Client: The target is the Fe-S cluster assembly protein HesB: MLTLTANAAQAIRDLTAATPEPAQSGIRISSQGEGSSSLTLTLATAPEPADEVVETEGARVYLDPVAATVLEDKSLDAGADDQGSVSFLVTEQSA

The starting minibinder has 65 residues: SIDYGKFYKIDLKKIPAYFKDIEAIVEFYPLKKGNVLVMVSYEDDGQPYFMYKIKTEEEAEKLLQ

Structure prediction before any mutation:
């Protein structure tokens, strides 16, 4: 199961607090398009029926089945750069 | 005019601080006070990358030109 670092959880909480509809809001990581294994990260206001839900300290990540499989042994981290952008980083779990 | 909720395909070179010839998927979300969240997803050598930045609506619209 995907895990979240404290940095990633904080970034997600910041994103969802800034949206017009913060209840149930989180990020959603999903495969885009027919047969594509490429992943896209978006804001979501609710999970889709088949989504896996990862929740840590009020941060919610919704994963479609493809994303759940690809990220099952990963950790999501986050960091800001000196340009004011926030990046999410996919890393290996240490366990 | 931005179509909120639409996925745009934008050359990563048009996004400041990035100079790669890679097509990125970009989505815009409206925020409080007329700001726009710009969410960027792309893949480089099989590795996914995700980022976001908050821009004014005017700045976000320039990415679509």
């Amino acid at each position: 199961m995907l895990t979240l670092t404290a940095n990633a959880a904080q970034a997600i909480r910041d994103l969802t607090a800034a949206t017009p509809e913060p209840a149930q809001s989180g990020i959603r990581i999903s495969s885009q398009g027919e047969g594509s294994s490429s992943l896209t990260l978006t804001l979501a206001t609710a999970p889709e029926p088949a989504d896996e839900v990862v929740e840590t300290e009020g941060a919610r990540v919704y994963l479609d089945p493809v994303a759940a499989t690809v990220l099952e042994d990963k950790s999501l981290d986050a960091g800001a750069d000196d340009q004011g952008s926030v990046s999410f980083l996919v890393t290996e779990q240490s366990a | 005019s931005i179509d909120y909720g639409k996925f745009y395909k934008i050359d990563l070179k048009k996004i400041p601080a990035y100079f790669k010839d890679i097509e990125a998927i970009v989505e815009f979300y409206p925020l409080k006070k007329g700001n726009v969240l710009v969410m960027v997803s792309y893949e480089d050598d099989g590795q996914p990358y995700f980022m976001y930045k908050i821009k004014t609506e005017e700045e976000a619209e320039k990415l679509l030109q």

Where do they meet?

Consultant: Mainly along two target strands. Binder Glu27, Tyr29, Met39 and Ser41 cover target Thr40 to Leu43, while binder Phe50 and Tyr52 pair backbones with target Phe88 and Val86. Binder Leu31 and Leu37 reach a target helix at Ala18 and Leu15. All structures and outcomes here are computed, so experiments might show something different.

Client: Does the first candidate, binder Ile25Glu + Tyr29His, weaken or strengthen binding?

Consultant: Neither; predicted binding is steady. Ile25 only grazes target Thr40, whereas Glu25 hydrogen-bonds to it and to target Gln32. His29 trades the tyrosine's bond to the target's Leu43 backbone for one to Thr42. The new bonds may merely repay the cost of shedding water. The starting design stays.

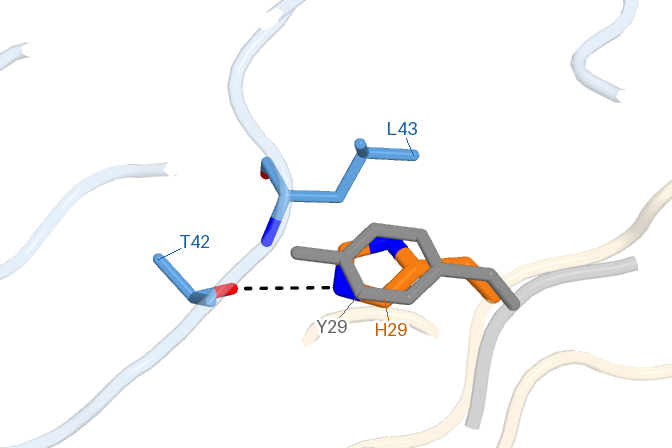
Tyr29His, with the old side chain gray, the new one orange, and target Thr42 and Leu43 blue. In every panel, a dashed line is a polar contact in that particular model; some don't hold up in repeat predictions, and the text doesn't count them.

Client: Does Phe7Leu + Ile15Phe undermine what the design already does well?

Consultant: No, it is predicted to build on it. Loop residue Phe7 rests against target Thr42, while Leu7 just brushes that residue and Thr40. Binder position 15 has no lasting contact either way, but binder Glu27 gains a bond to the target's Leu43 backbone. The benefit may be indirect, and neither replacement can take sole credit. Both carry forward.

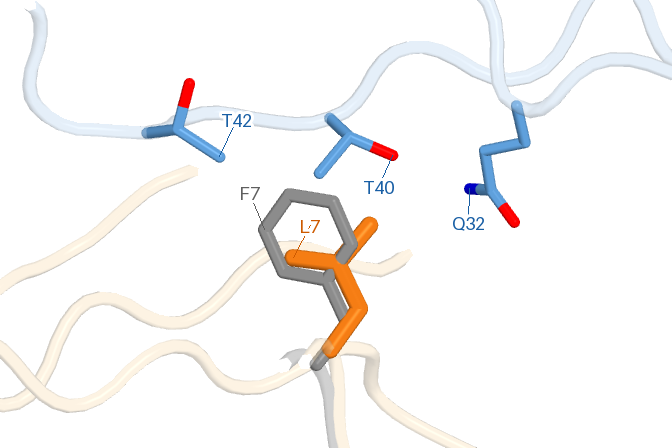
Phe7Leu beside target Gln32, Thr40 and Thr42.

Client: What's the effect of Tyr29Gln + Lys53Thr?

Consultant: Positive, as predicted binding goes. Gln29 keeps target Leu43 but lets go of Thr19. Thr53 gives up lysine's contacts with target Gln83 and Gly84 and hydrogen-bonds to Ser85. Threonine suits strands, which may contribute. This becomes the best design so far.

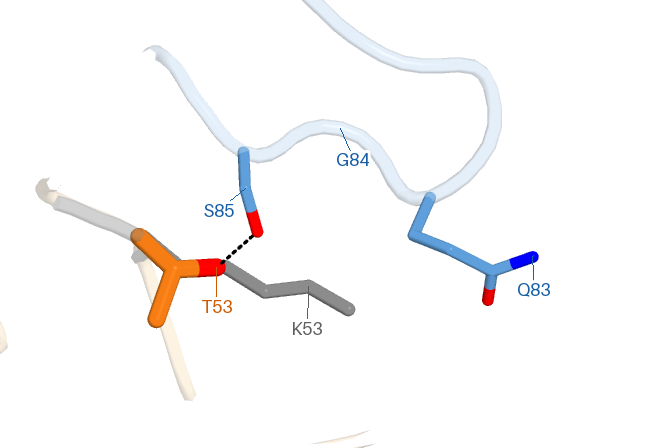
Lys53Thr beside target Gln83, Gly84 and Ser85.

Client: Does Tyr18Phe + Met39Ser favour or disfavour binding?

Consultant: It strongly disfavours predicted binding. Met39 lies across target Leu41, Thr42 and Leu43; serine offers only a bond to the Leu41 backbone. Phe18 loses a faint touch on target Ser87. Lost nonpolar packing at binder position 39 seems the likelier cause, and the pair is dropped.

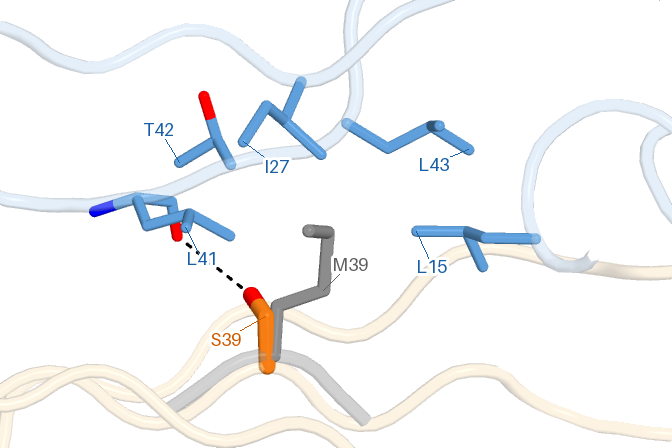
Met39Ser with target Leu15, Ile27 and Leu41 to Leu43.

Client: Does Glu27Ser + Gln29Tyr weaken or strengthen binding?

Consultant: Neither; modelled binding holds level. Short Ser27 loses glutamate's bond to the target's Leu43 backbone and most contact with Thr42, but Tyr29 supplies both. The two neighbours plausibly compensate for each other. Neither is kept.

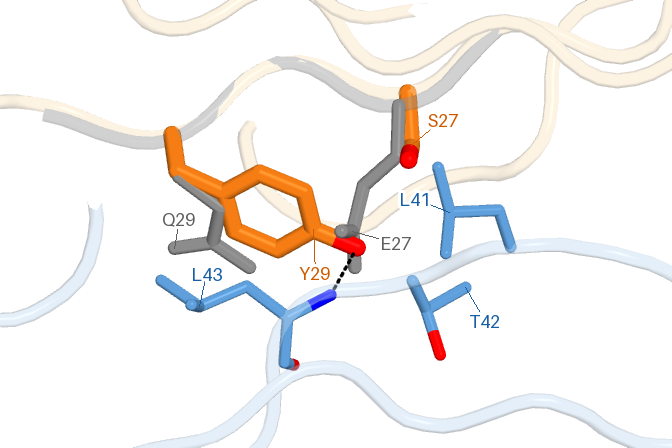
Glu27Ser + Gln29Tyr facing target Leu41, Thr42 and Leu43.

Client: Does Phe50Trp + Met51His undermine the best design so far?

Consultant: Yes, severely, in the prediction. Phe50 sits among target Ile29, Leu39, Leu41, Phe88 and Val90. Tryptophan adds target Leu76 and a bond to the Leu39 backbone, but loses Ile29. His51 keeps methionine's contacts. Hydrogen bonds from binder Glu43 and Tyr52 disappear, suggesting that the larger ring shifts the fit.

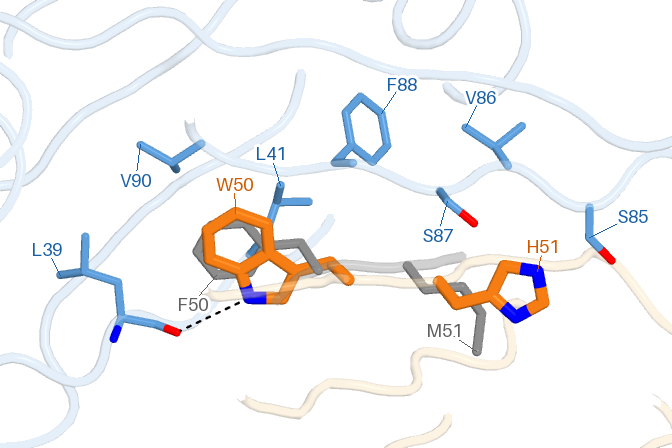
Phe50Trp + Met51His with target Leu39, Leu41, Ser87 and Phe88.

Client: What does Phe50Leu + Tyr52Met do to binding?

Consultant: Negative, by a large predicted margin. It removes Phe50's ring from that hydrophobic patch and Tyr52's from target Leu15, Val86 and Phe88. The candidate cannot be placed reliably, so lost aromatic packing is only an inference.

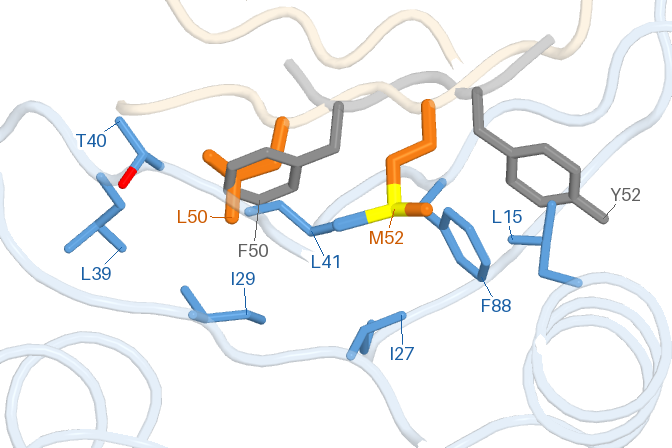
Phe50Leu + Tyr52Met with target Leu15, Ile29, Leu39, Leu41 and Phe88.

Client: Comment on whether Glu27Tyr + Ser41Ile favours binding.

Consultant: It is predicted to disfavour it heavily. Ile41 still touches target Thr40 but lacks the hydroxyl that bonds to the Leu41 backbone. Tyr27 bonds there instead, abandoning glutamate's bond to target Leu43. Binder Leu7, Ile25 and Met39 also lose contacts, so the added bulk may crowd this strand.

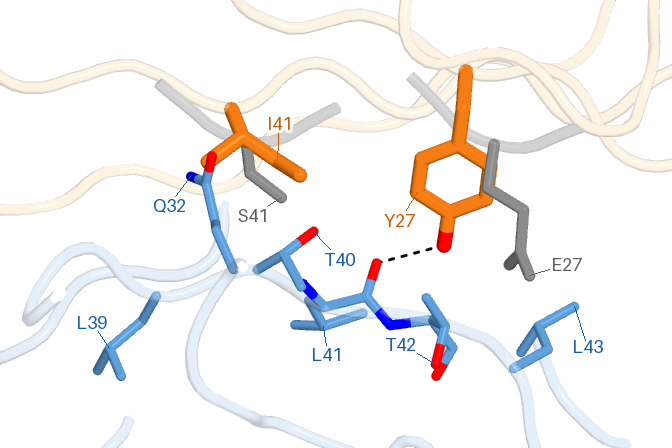
Glu27Tyr + Ser41Ile along target Leu39 to Leu43.

Client: Is binding weaker or stronger with Glu27Tyr + Tyr52Phe?

Consultant: Much weaker, as modelled. Phe52 preserves the ring packing and backbone pairing but cannot make tyrosine's bond to the target's Ala11 backbone. Tyr27 keeps target Thr42 and loses the Leu43 bond. Either missing bond could matter.

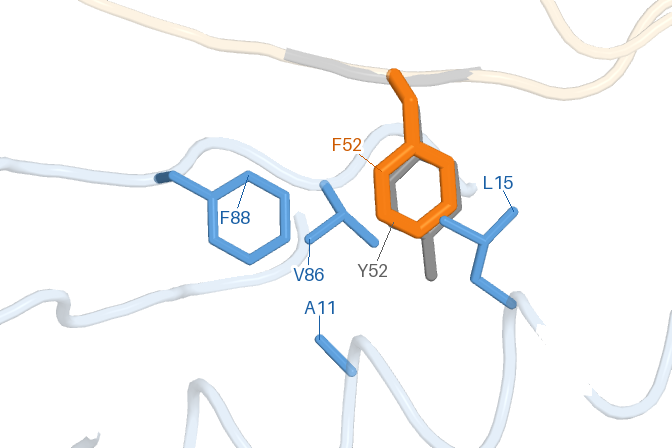
Tyr52Phe among target Ala11, Leu15, Val86 and Phe88.

Client: Does Lys32Met + Ser41Tyr undermine the existing fit?

Consultant: Yes, predicted binding falls sharply. Met32 keeps the backbone pairing with target Ala18 but exchanges lysine's Ala17 bond and Ala18 and Thr19 packing for contact with Pro20. Tyr41 leaves target Thr40 and Leu41 to bond with Gln32, probably being too long for serine's place.

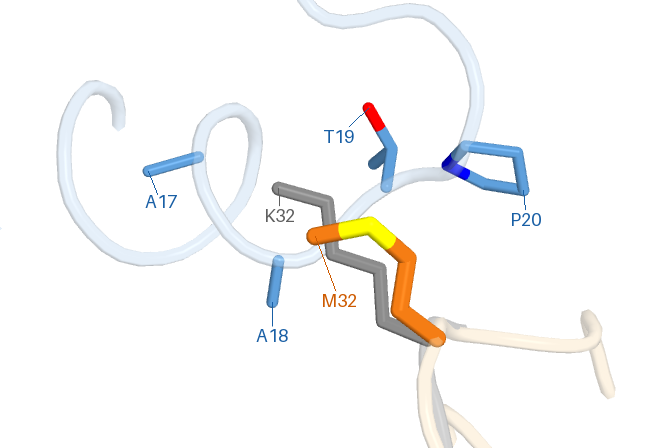
Lys32Met beside target Ala17 to Pro20.

Client: And the effect of Met39Arg + Met51Val?

Consultant: Strongly negative in the prediction. The methionines cover target Leu41 to Leu43, and Ser85 and Ser87, respectively. No trustworthy arrangement emerges for their replacements, though burying arginine's charge beside leucines would plausibly be costly.

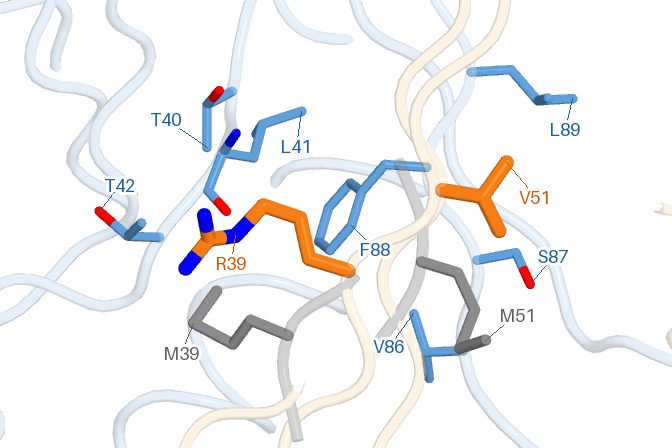
Met39Arg + Met51Val with target Thr40 to Thr42 and Val86 to Leu89.

Client: Does Leu31Lys + Tyr52Leu favour or disfavour binding?

Consultant: It greatly disfavours computed binding. Leu31 rests on target Ala18 and Thr19, whereas lysine scarcely reaches Ala18. Leu52 retains backbone pairing but loses the packing on target Val86 and the Ala11 bond. Both may loosen the hold on the target helix.

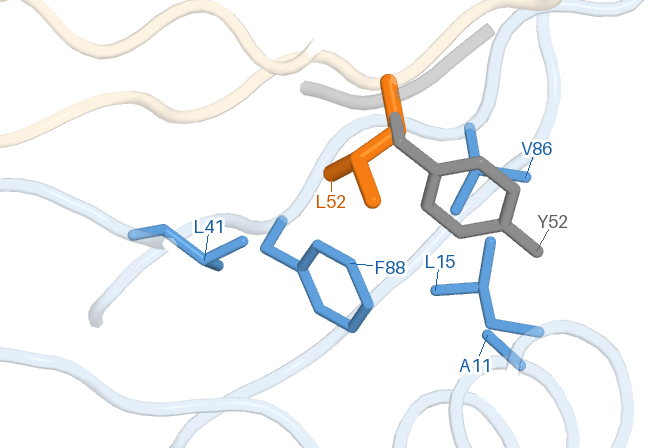
Tyr52Leu among target Ala11, Leu15, Val86 and Phe88.

Client: Does Pro30Ile + Leu31Ile weaken or strengthen binding?

Consultant: It weakens predicted binding greatly. Pro30 only skims target Pro20, while Leu31 covers target Ala18 and Thr19. The new placement is too uncertain for contacts to explain the loss; the isoleucines might reshape the binder strand.

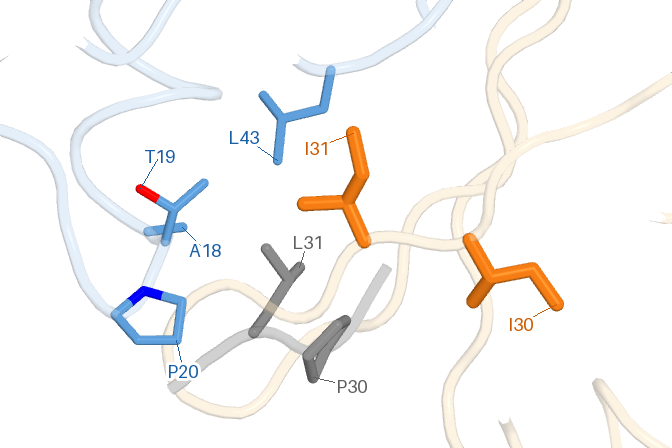
Pro30Ile + Leu31Ile laid onto the earlier design's pose, near target Ala18, Thr19 and Pro20.

Client: Does Tyr52Met + Thr53Lys undermine the best design so far?

Consultant: Yes, the expected loss is large. Tyrosine's ring and threonine's hydroxyl, which bonds to target Ser85, are gone, and the new contacts are uncertain. Earlier designs dock with Lys53, so I suspect Met52 more.

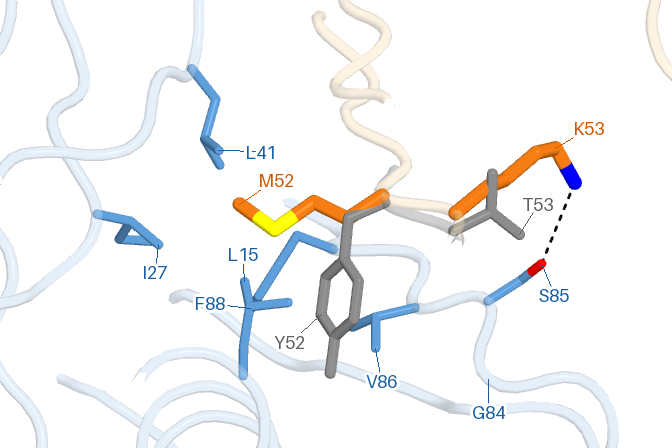
Tyr52Met + Thr53Lys with target Leu15, Ser85, Val86 and Phe88.

Client: What's the effect of Met39Leu + Met51Phe?

Consultant: Positive, the prediction says. Leu39 retains methionine's contacts with target Leu41 to Leu43. Phe51 keeps target Ser87 but loses Ser85, and binder Phe50 loses target Val90. Contacts alone don't explain the gain; less flexible side chains may cost less to hold in place. Both carry forward.

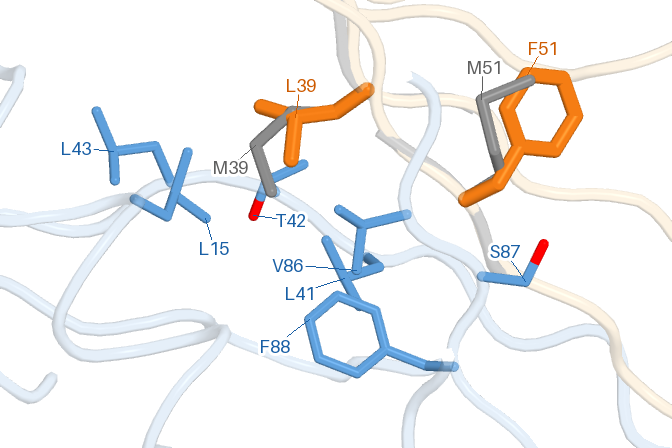
Met39Leu + Met51Phe with target Leu41 to Leu43 and Val86 to Phe88.

Client: Comment on whether Lys32Leu + Glu43Ser favours binding.

Consultant: It markedly disfavours modelled binding. Lys32 bonds to the target's Ala17 backbone, and Glu43 to target Ser38. Leucine's side chain cannot hydrogen-bond and serine may be too short, but there is no dependable structure to confirm this.

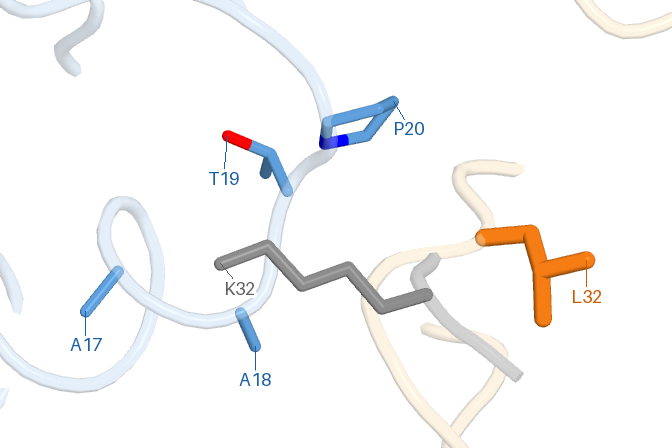
Lys32Leu laid onto the earlier design's pose, near target Ala17 to Pro20.

Client: Does Ile25Glu + Glu27Ser weaken or strengthen binding?

Consultant: It is predicted to weaken it greatly. Glu25 touches target Gln32 instead of Thr40, and Ser27 loses the bond to target Leu43 and most Thr42 contact. Binder Lys32, Leu39 and Phe50 lose contacts too. Each replacement appears in an earlier neutral candidate, but alongside a change at binder position 29 that may compensate.

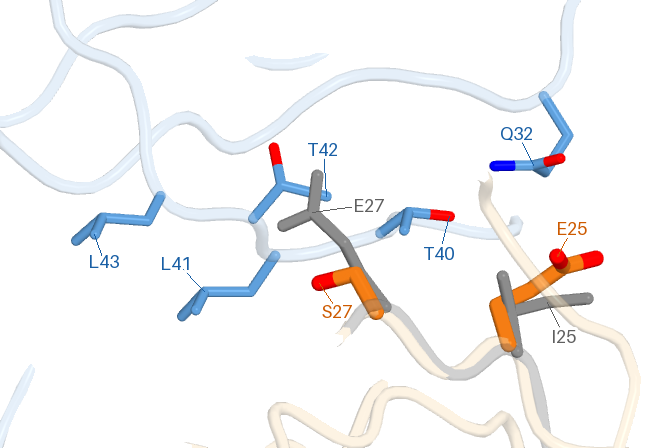
Ile25Glu + Glu27Ser facing target Gln32 and Thr40 to Leu43.

Client: Which design is best overall?

Consultant: The one carrying Phe7Leu + Ile15Phe + Tyr29Gln + Met39Leu + Met51Phe + Lys53Thr. It is predicted to bind far better than the start, with a confidently modelled interface: SIDYGKLYKIDLKKFPAYFKDIEAIVEFQPLKKGNVLVLVSYEDDGQPYFFYTIKTEEEAEKLLQ

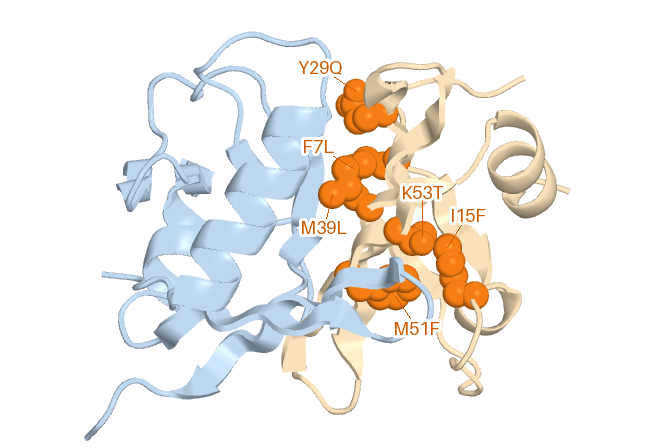
The final complex, with the target pale blue, the binder pale orange and side chains that differ from the start as orange spheres.

Client: What does this target want from a binder?

Consultant: The predictions favour a binder strand paired with target Val86 and Phe88, with Phe50 and Tyr52 covering the neighbouring hydrophobic surface, and Phe51 and Thr53 against the target's serines. Along target Thr40 to Leu43, they favour nonpolar Leu39, small polar Ser41, and a partner for the Leu43 backbone, either binder Glu27 or Tyr29. Binder Leu31 and Lys32 hold the end of the target helix, and binder Glu43 reaches target Ser38.

Candidates are predicted to fare poorly when they make binder position 39 polar or charged, enlarge Ser41, put tyrosine at 27, or replace Leu31, Lys32, Phe50 or Tyr52. Because every replacement comes in a pair, each single-position preference remains an inference.